Designing a minibinder for a head-tail joining protein

The target is the head-tail joining protein from Dolichocephalovirinae.

Target sequence: MASLSKVIQRGVDTAFKAIGDIAKPGTWRQIRTTGTNAIDITGGVPIQPYTDYPLPRVVFARFKQEETDHTTITLNDQKVLFPRQDLPVEPADSDAVIDSKGRLWQVVRVMSPPADAVVICQVRAS

Starting binder sequence: DEEEEELEFLLEFIFDEDGEDSAENARAAFRKFLQILQSFSEEIKREYRSEFEQLEILADIIFD

Predicted starting complex, target first:
Amino acid sequence: MASLSKVIQRGVDTAFKAIGDIAKPGTWRQIRTTGTNAIDITGGVPIQPYTDYPLPRVVFARFKQEETDHTTITLNDQKVLFPRQDLPVEPADSDAVIDSKGRLWQVVRVMSPPADAVVICQVRAS
Amino acid sequence: DEEEEELEFLLEFIFDEDGEDSAENARAAFRKFLQILQSFSEEIKREYRSEFEQLEILADIIFD
């Protein structure tokens, strides 16, 4: 049944077409946690290098009320969704998302499993 | 084997790219896709549970 994964990916592509203009361009900011230049640069002041990756179709959505009840999800948190195939690196909780208006959202938790067709993150405005 | 052939046929019918030239057509195709997914066995639904959950989240956004 190797074709079901491709079928699901086709379904995801169709869903993002159905979403239309709600899906807007954004940027995934990968924070590099293994850089060694932090000590070498400015007398011990750390610098957090990052790499930006374009995301052509990003959806921000609110969490449902039942998703926030009895959980650590706050009312200010949003759900970010985009196709996994659009991101060439593994998303991490240290990363950030920049929306189409340039606002930076800190990733709180990557909710989606690594192999799934959609990346889903809990994000919070910084 | 026969289930795979039926799935492939239904997918080609539903995901005709000429019919997905608008958000309305893509919406209709996605709705039919979700209906087909509901017909799969519980073993398959369990194996792909997280992705089926993702598709439901997308459906809530589209049809809400």
């Amino acid at each position: 049944m190797a074709s079901l994964s491709k079928v699901i990916q086709r379904g995801v592509d169709t869903a993002f077409k159905a979403i239309g203009d709600i899906a807007k361009p954004g940027t995934w900011r990968q924070i590099r946690t293994t850089g060694t230049n932090a000590i070498d640069i400015t007398g011990g002041v750390p610098i957090q290098p990052y790499t930006d990756y374009p995301l052509p179709r990003v959806v921000f959505a609110r969490f449902k009320q039942e998703e926030t009840d009895h959980t650590t999800i706050t009312l200010n948190d949003q759900k970010v969704l985009f196709p996994r195939q659009d991101l060439p690196v593994e998303p991490a909780d240290s990363d950030a998302v920049i929306d189409s208006k340039g606002r930076l959202w800190q990733v709180v938790r990557v909710m989606s499993p690594p192999a799934d067709a959609v990346v889903i993150c809990q994000v919070r405005a910084s | 084997d026969e289930e795979e052939e039926e799935l492939e046929f239904l997918l080609e019918f539903i995901f005709d790219e000429d019919g997905e030239d608008s958000a309305e057509n893509a919406r209709a195709a996605f709705r039919k896709f979700l209906q087909i997914l509901q017909s799969f066995s519980e073993e398959i639904k369990r194996e792909y549970r997280s992705e089926f959950e993702q598709l439901e989240i997308l459906a809530d956004i589209i049809f809400d």

Every structure and effect described here comes from computer prediction, and none has been measured.

Is the mutant carrying F15E, Y48F, F52N and L55R expected to bind more strongly than the starting binder, our first reference? Prediction: No, far more weakly. The mutant has no reliable pose, so only the old contacts can guide us. Binder Phe15, in helix 1, lies against target Arg10, Gly11 and Thr14, while Tyr48, in helix 3, covers target Leu4 and Ile8. Binder Phe52 and Leu55 graze Ile8. Putting polar or charged groups along this largely greasy face may be costly, though no single swap can be blamed.

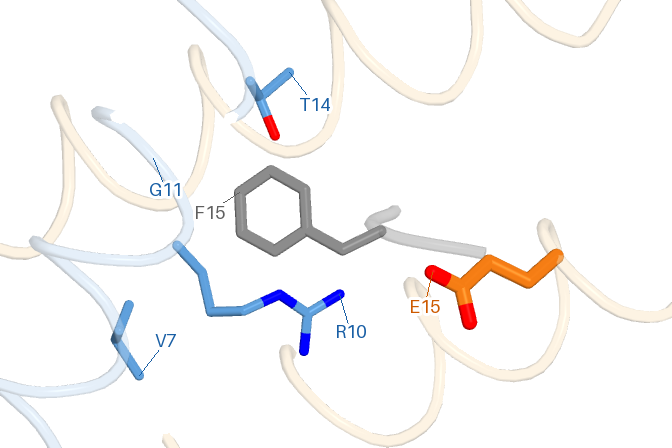
F15E laid onto the earlier pose near target Arg10, Gly11 and Thr14, with the old side chain gray, the new one orange and the target's residues blue. In every panel, a dashed line is a polar contact in that particular model; the text counts only contacts that most of the models share.

If L7M, R27K, F30N and I62P were adopted, would they be worth keeping? Prediction: No, binding declines sharply, again without a dependable pose. In the reference, binder Leu7 and Arg27 hardly engage the target, but Phe30 in helix 2 covers target Gly11 and Ala15, and Ile62 in helix 3 meets target Ala15, Ala18 and Ile19. Asparagine gives up a broad nonpolar surface and proline disrupts helices, so either could be responsible.

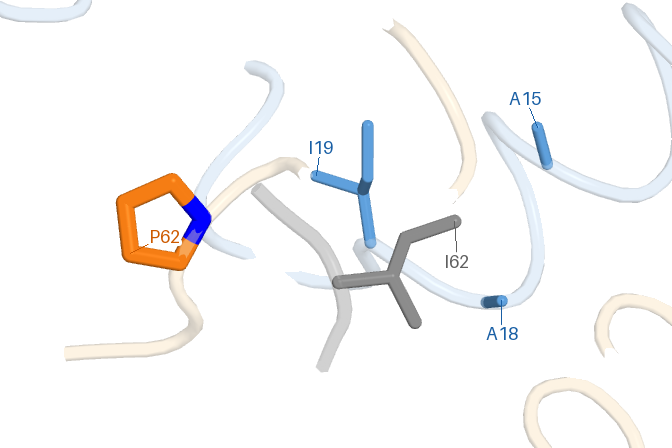
I62P laid onto the earlier pose near target Ala15, Ala18 and Ile19.

True or false: relative to the reference, E20H, A26I, F30W and D60Y would favor binding. Prediction: False; they strongly disfavor it, and no trustworthy pose emerges. The swaps remove the acids behind two salt bridges, binder Glu20 with target Lys17 and binder Asp60 with target Lys64. They also enlarge binder Ala26 and Phe30, which already sit against the target helix. Lost charge pairing and crowding are both plausible causes.

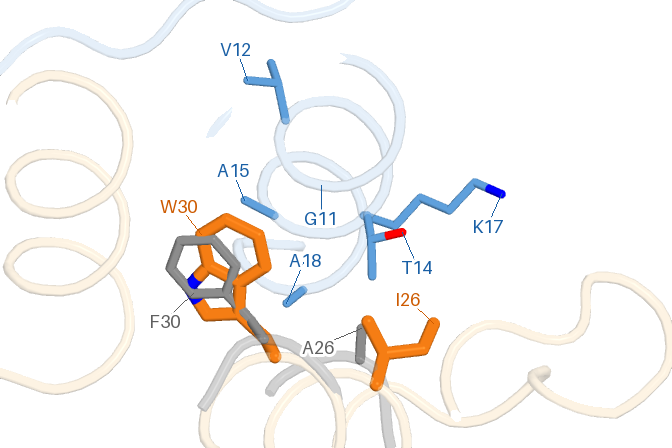
F30W and A26I beside target Gly11, Ala15, Lys17 and Ala18.

Is the A23P, A29V, E51Q mutant a stronger predicted binder than the reference? Prediction: Yes, stronger. Binder Glu51, in helix 3, sits close to the like charge of target Asp116. Glutamine removes that repulsion while still touching target Ile8 and Asp116 and hydrogen bonding to the backbone of Ala117. In binder helix 2, Val29 rests on target Thr14, which alanine only brushed, while Pro23 loosens the contact with target Ala18. Charge relief and better filling may both help. All three swaps enter the new reference.

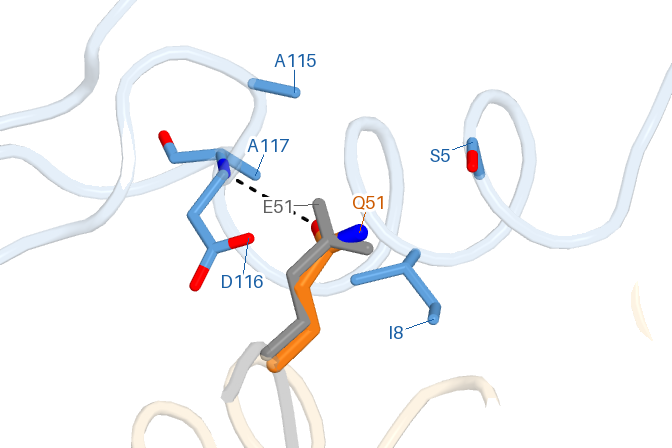
E51Q near target Ile8, Asp116 and Ala117.

Would Q51S be worth keeping for binding purposes? Prediction: Not especially; binding barely changes. The shorter serine still touches target Ile8 but loses the contact with Asp116 and the hydrogen bond to Ala117. That bond therefore seems dispensable here, and being uncharged may matter more. The reference keeps Gln51.

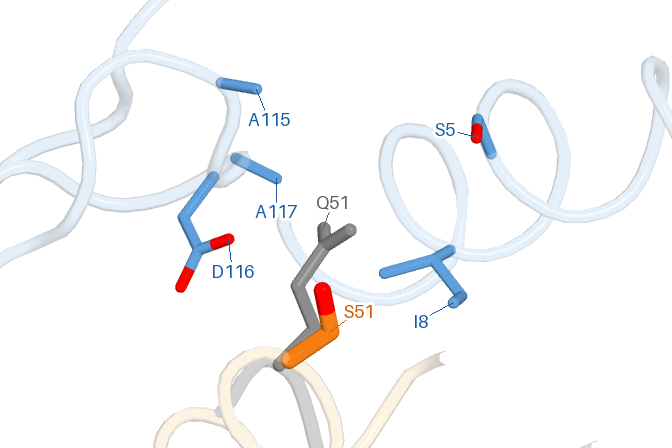
Q51S near target Ile8, Asp116 and Ala117.

True or false: E8K would favor binding to the target. Prediction: False; binding is essentially unaffected. Binder Glu8, in helix 1, leans on target Leu4, and lysine does the same while also reaching Met1. Since reversing the charge makes so little difference, this spot by the target's N-terminus probably depends little on charge. Glu8 stays.

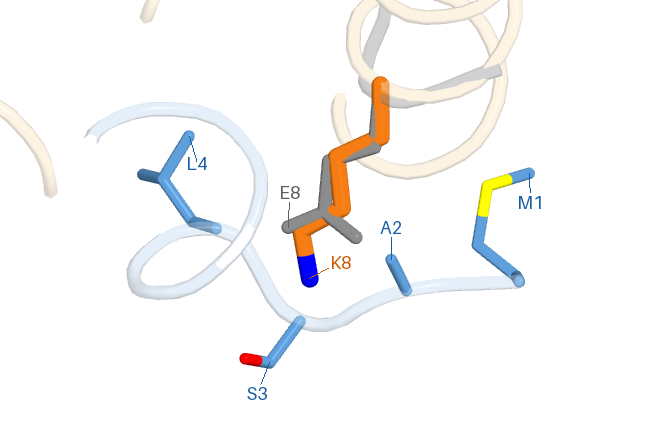
E8K beside target Met1 and Leu4.

Is the E8D, A26R, R27I mutant expected to bind more tightly than the reference? Prediction: No, more weakly. Binder Arg26 keeps alanine's contacts with target Lys17 and Ala18 and adds a hydrogen bond to the Lys17 backbone. However, binder Asp8 gives up target Leu4, and binder Glu20 loses its hold on target Thr14. Position 27 only skims target Ala18 either way. A long positive side chain beside Lys17 may be unwelcome, but the swaps are not tested separately, and none is kept.

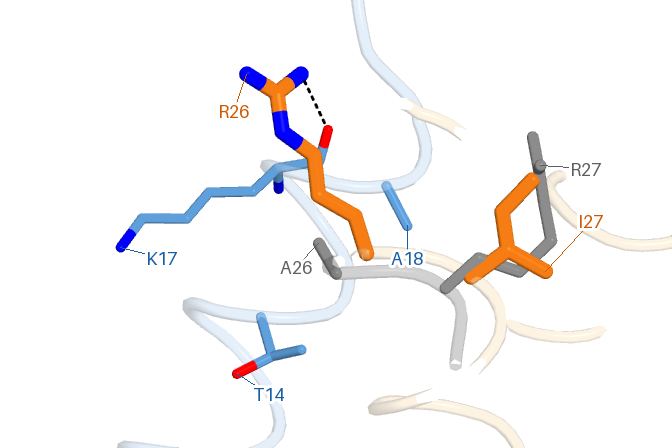
A26R and R27I near target Thr14, Lys17 and Ala18.

If F15L were adopted, would it be worth keeping? Prediction: Yes, binding improves with it. Binder Phe15 touches target Arg10 and Gly11, whereas leucine touches only Arg10. The neighboring binder loop also changes its grip: Asp18 replaces Glu20 as the hydrogen-bond partner of target Thr14 and settles against Lys17. A smaller side chain that is still nonpolar may give this loop room to sit better. Leu15 joins the reference.

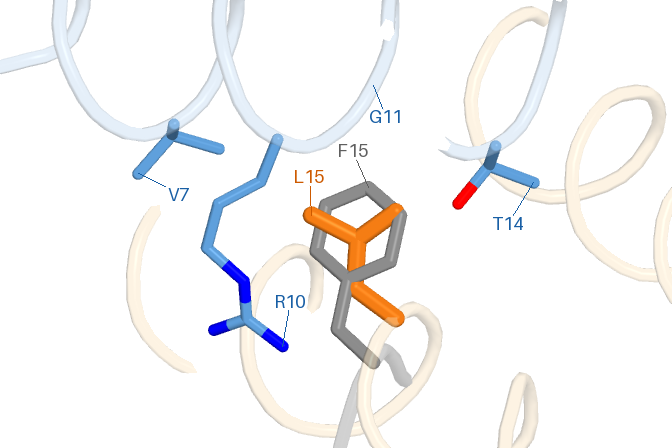
F15L beside target Arg10, Gly11 and Thr14.

True or false: relative to this reference, L11Q would favor binding. Prediction: False; it disfavors binding. Binder Leu11, in helix 1, rests on target Val7, a natural pairing of hydrocarbon side chains. Glutamine meets target Ala2 instead. Binder Leu7 and Leu10 move onto Val7, while binder Asp18 loses packing against target Thr14 and Lys17. The shift suggests that Leu11 helps hold its helix in place, and it is retained.

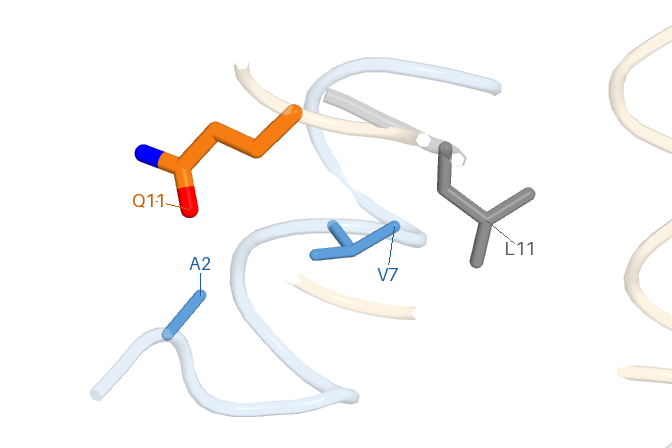
L11Q near target Ala2 and Val7, with the old binder laid onto the new pose.

Is the E8L, L15W, P23L, F30W mutant a stronger predicted binder? Prediction: No, far weaker. Each new side chain gains contact: binder Leu8 with target Leu4, Leu23 with target Ala18, Trp30 with target Gly11, and Trp15 with target Val7, Gly11 and Thr14. Yet binder Asp16 loses its salt bridge to target Arg10, and binder Asp18 its hydrogen bond to Thr14. The added bulk may push these polar partners apart. The reference stands.

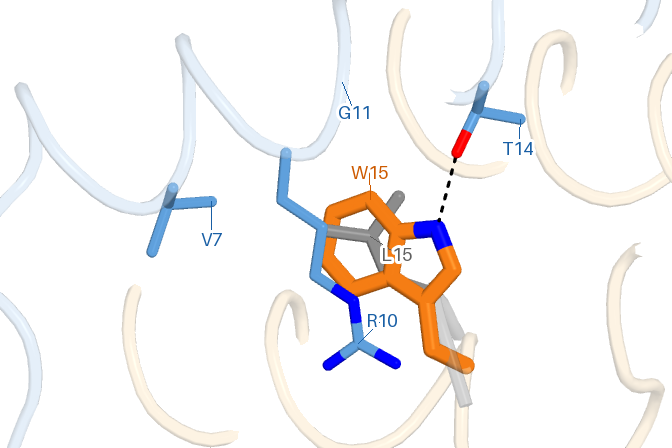
L15W against target Val7, Arg10, Gly11 and Thr14.

Would adopting E8N pay off in binding? Prediction: Not especially; binding hardly moves. In the current reference, binder Glu8 only grazes target Ala2 and Leu4, and asparagine is just as loosely engaged, brushing Ser3 and Val7 as well. As with lysine, this edge position seems to accept another polar residue. The swap is not kept.

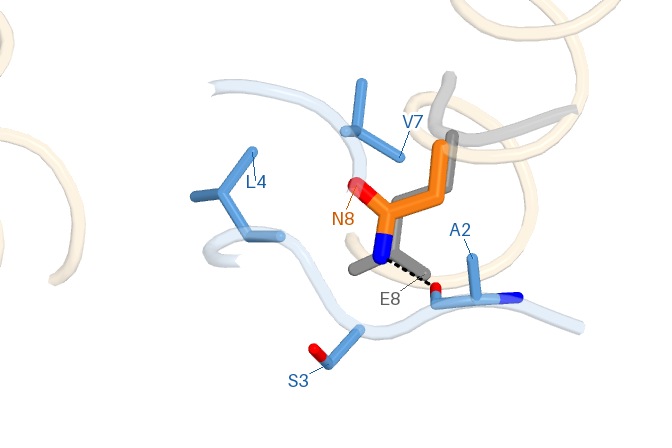
E8N near target Ala2, Ser3, Leu4 and Val7.

True or false: E6R, L10K, R27K and D64N together would favor binding. Prediction: True. Binder positions 6 and 10 in helix 1 and 64 at the C-terminus make no lasting target contact before or after, and position 27 still just brushes target Ala18. The contacts do not explain the gain. The swaps make a very acidic binder less negative, which might help its fold or its long-range electrostatics. All four pass into the reference.

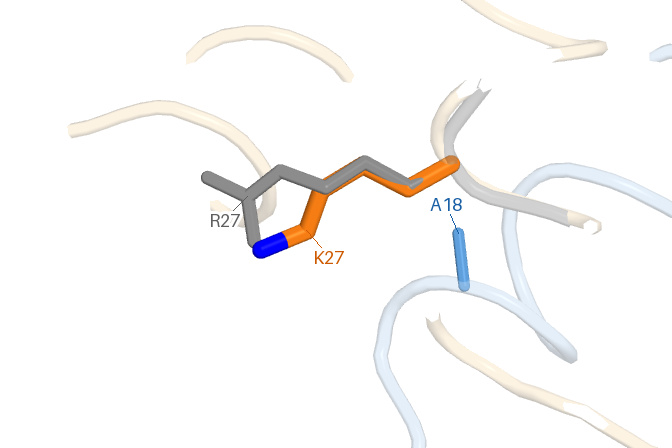
R27K near target Ala18.

Is the F33Q, S50N, I62M mutant expected to bind more strongly than the reference? Prediction: No, much more weakly. Each swap drops a contact. In binder helix 2, Gln33 keeps target Gly11 but loses Val7. In helix 3, Asn50 keeps target Pro113 but lacks serine's hydrogen bond to Asp116, and Met62 keeps target Ala15 and Ala18 but misses Ile19. These losses span the interface and may add up, so far as a combined change can tell us. None is carried forward.

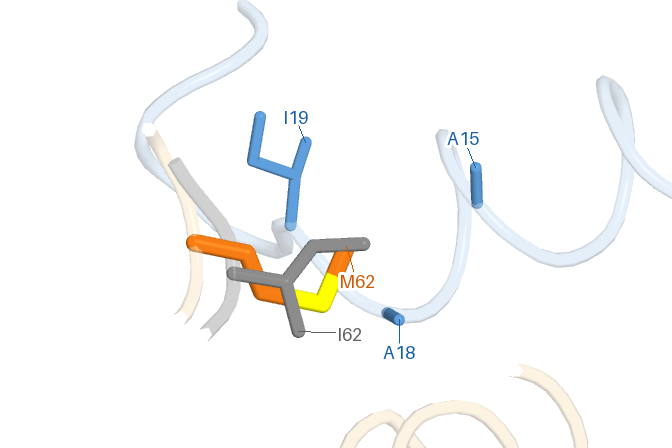
I62M near target Ala15, Ala18 and Ile19.

If E8R, L55Y and L58W were adopted, would they be worth keeping? Prediction: No, binding declines steeply. Binder Arg8 trades a hydrogen bond to target Ser3 for one to the Ala2 backbone. In binder helix 3, Tyr55 presses on target Ile8, Gly11 and Val12 and forms backbone hydrogen bonds, where leucine hardly touched. Binder Trp58 leaves target Val12 and reaches Ile19, Val59 and Leu81. Meanwhile, binder Asp18 loses both target Thr14 and its salt bridge to Lys17. The large rings may wedge the binder out of position, and the reference is unchanged.

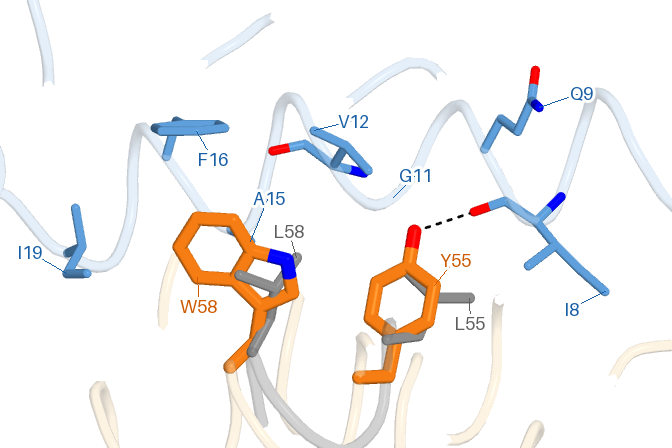
L58W and L55Y near target Ile8, Val12, Ala15, Phe16 and Ile19.

True or false: Q54Y would favor binding to the target. Prediction: False; it disfavors binding heavily. Binder Gln54, in helix 3, lies against target Asp116, Val118 and Ile120 and hydrogen bonds to the backbone of Val118, in a strand. Tyrosine adds contact with target Ile8 and Val12 but forfeits that bond. Binder Gln51 also loses its bond to target Ala117, and binder Leu58 leaves Val12. This lone swap suggests that the site suits a slim polar side chain better than a ring. Gln54 remains.

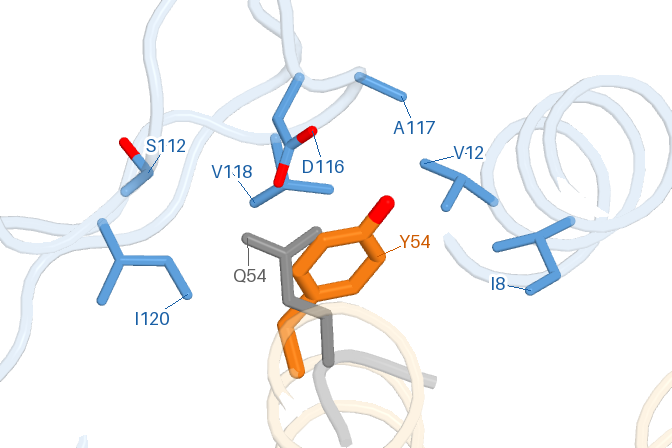
Q54Y among target Ile8, Val12, Asp116, Val118 and Ile120.

Is the E4Q, E12D, K27E, F52Y mutant a stronger predicted binder than the reference? Prediction: No, about equivalent. Binder Asp12 exchanges contact with target Val7 for a salt bridge to Arg10. Binder Gln4 lets go of target Met1, Tyr52 lets go of target Ile8, and position 27 stays marginal. Binder Gln54 switches its hydrogen bond from the target's Val118 backbone to Asp116, so that particular backbone bond may be replaceable. Gains and losses perhaps cancel, and the reference holds.

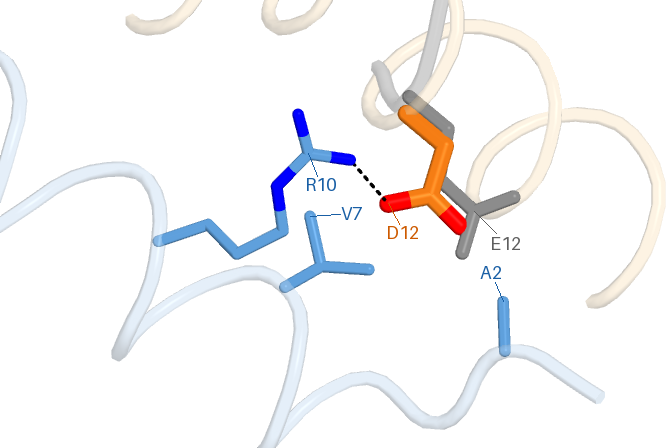
E12D near target Val7 and Arg10.

Would E8W, I44F and Q54L be worth keeping for binding? Prediction: No, binding falls a long way. Binder Trp8 spreads over target Met1, Leu4 and Val7 but loses the hydrogen bond to Ser3. Binder Phe44, like isoleucine, merely grazes Leu4. Binder Leu54 still touches target Val118 and Ile120, but leaves Asp116 and cannot hydrogen bond through its side chain. Binder Phe40 and Tyr48 also lose target Leu4 and Ile8, respectively. The result fits a need for a polar partner at position 54, although the other swaps may contribute. None is kept.

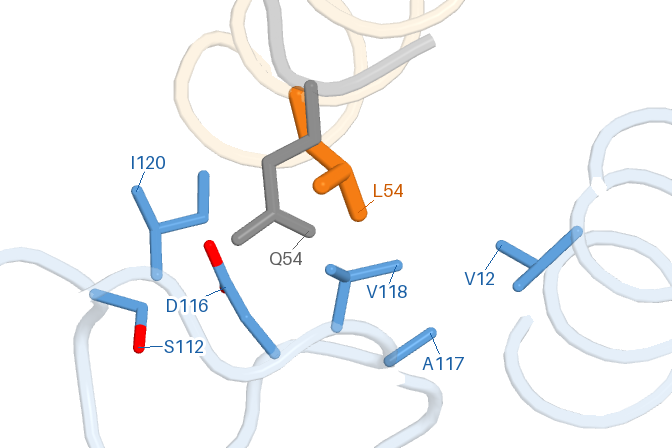
Q54L near target Asp116, Val118 and Ile120.

The best design overall is thus the reference carrying E6R, L10K, F15L, A23P, R27K, A29V, E51Q and D64N. It is predicted to bind far better than the starting binder, with a confidently modelled interface.

Final binder sequence: DEEEERLEFKLEFILDEDGEDSPENAKAVFRKFLQILQSFSEEIKREYRSQFEQLEILADIIFN

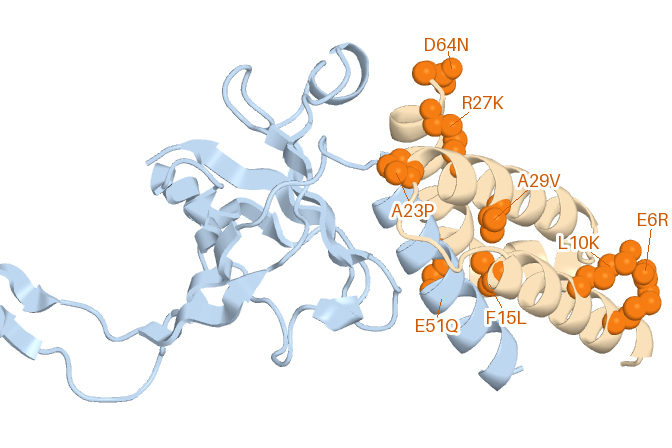
The whole final complex, with the target pale blue, the binder pale orange and side chains that differ from the start as orange spheres.

What, then, does this target want? The predictions favor a snug nonpolar cover for its helix from Leu4 to Ile19. Binder Leu11, Phe33, Phe40 and Tyr48 meet the early turns, while Ala26, Val29, Phe30, Leu58, Ile61 and Ile62 meet the later ones. Single swaps support leucine over glutamine at binder position 11, and over phenylalanine at 15.

Around that core, the models favor acids at binder positions 16, 18 and 60, facing target Arg10, Lys17 and Lys64. Along target Asp116 to Val118, they favor neutral polar side chains: serine at binder position 50, glutamine or serine at 51 and, most clearly, glutamine at 54. Binder position 8 tolerates several polar residues.

They argue against a ring at binder position 54 and, less directly, against an acid beside target Asp116, polar replacements in the nonpolar core, and extra bulk at binder positions 15, 26, 30, 55 and 58. In these models, a bigger side chain often gains contacts of its own while its neighbors lose theirs.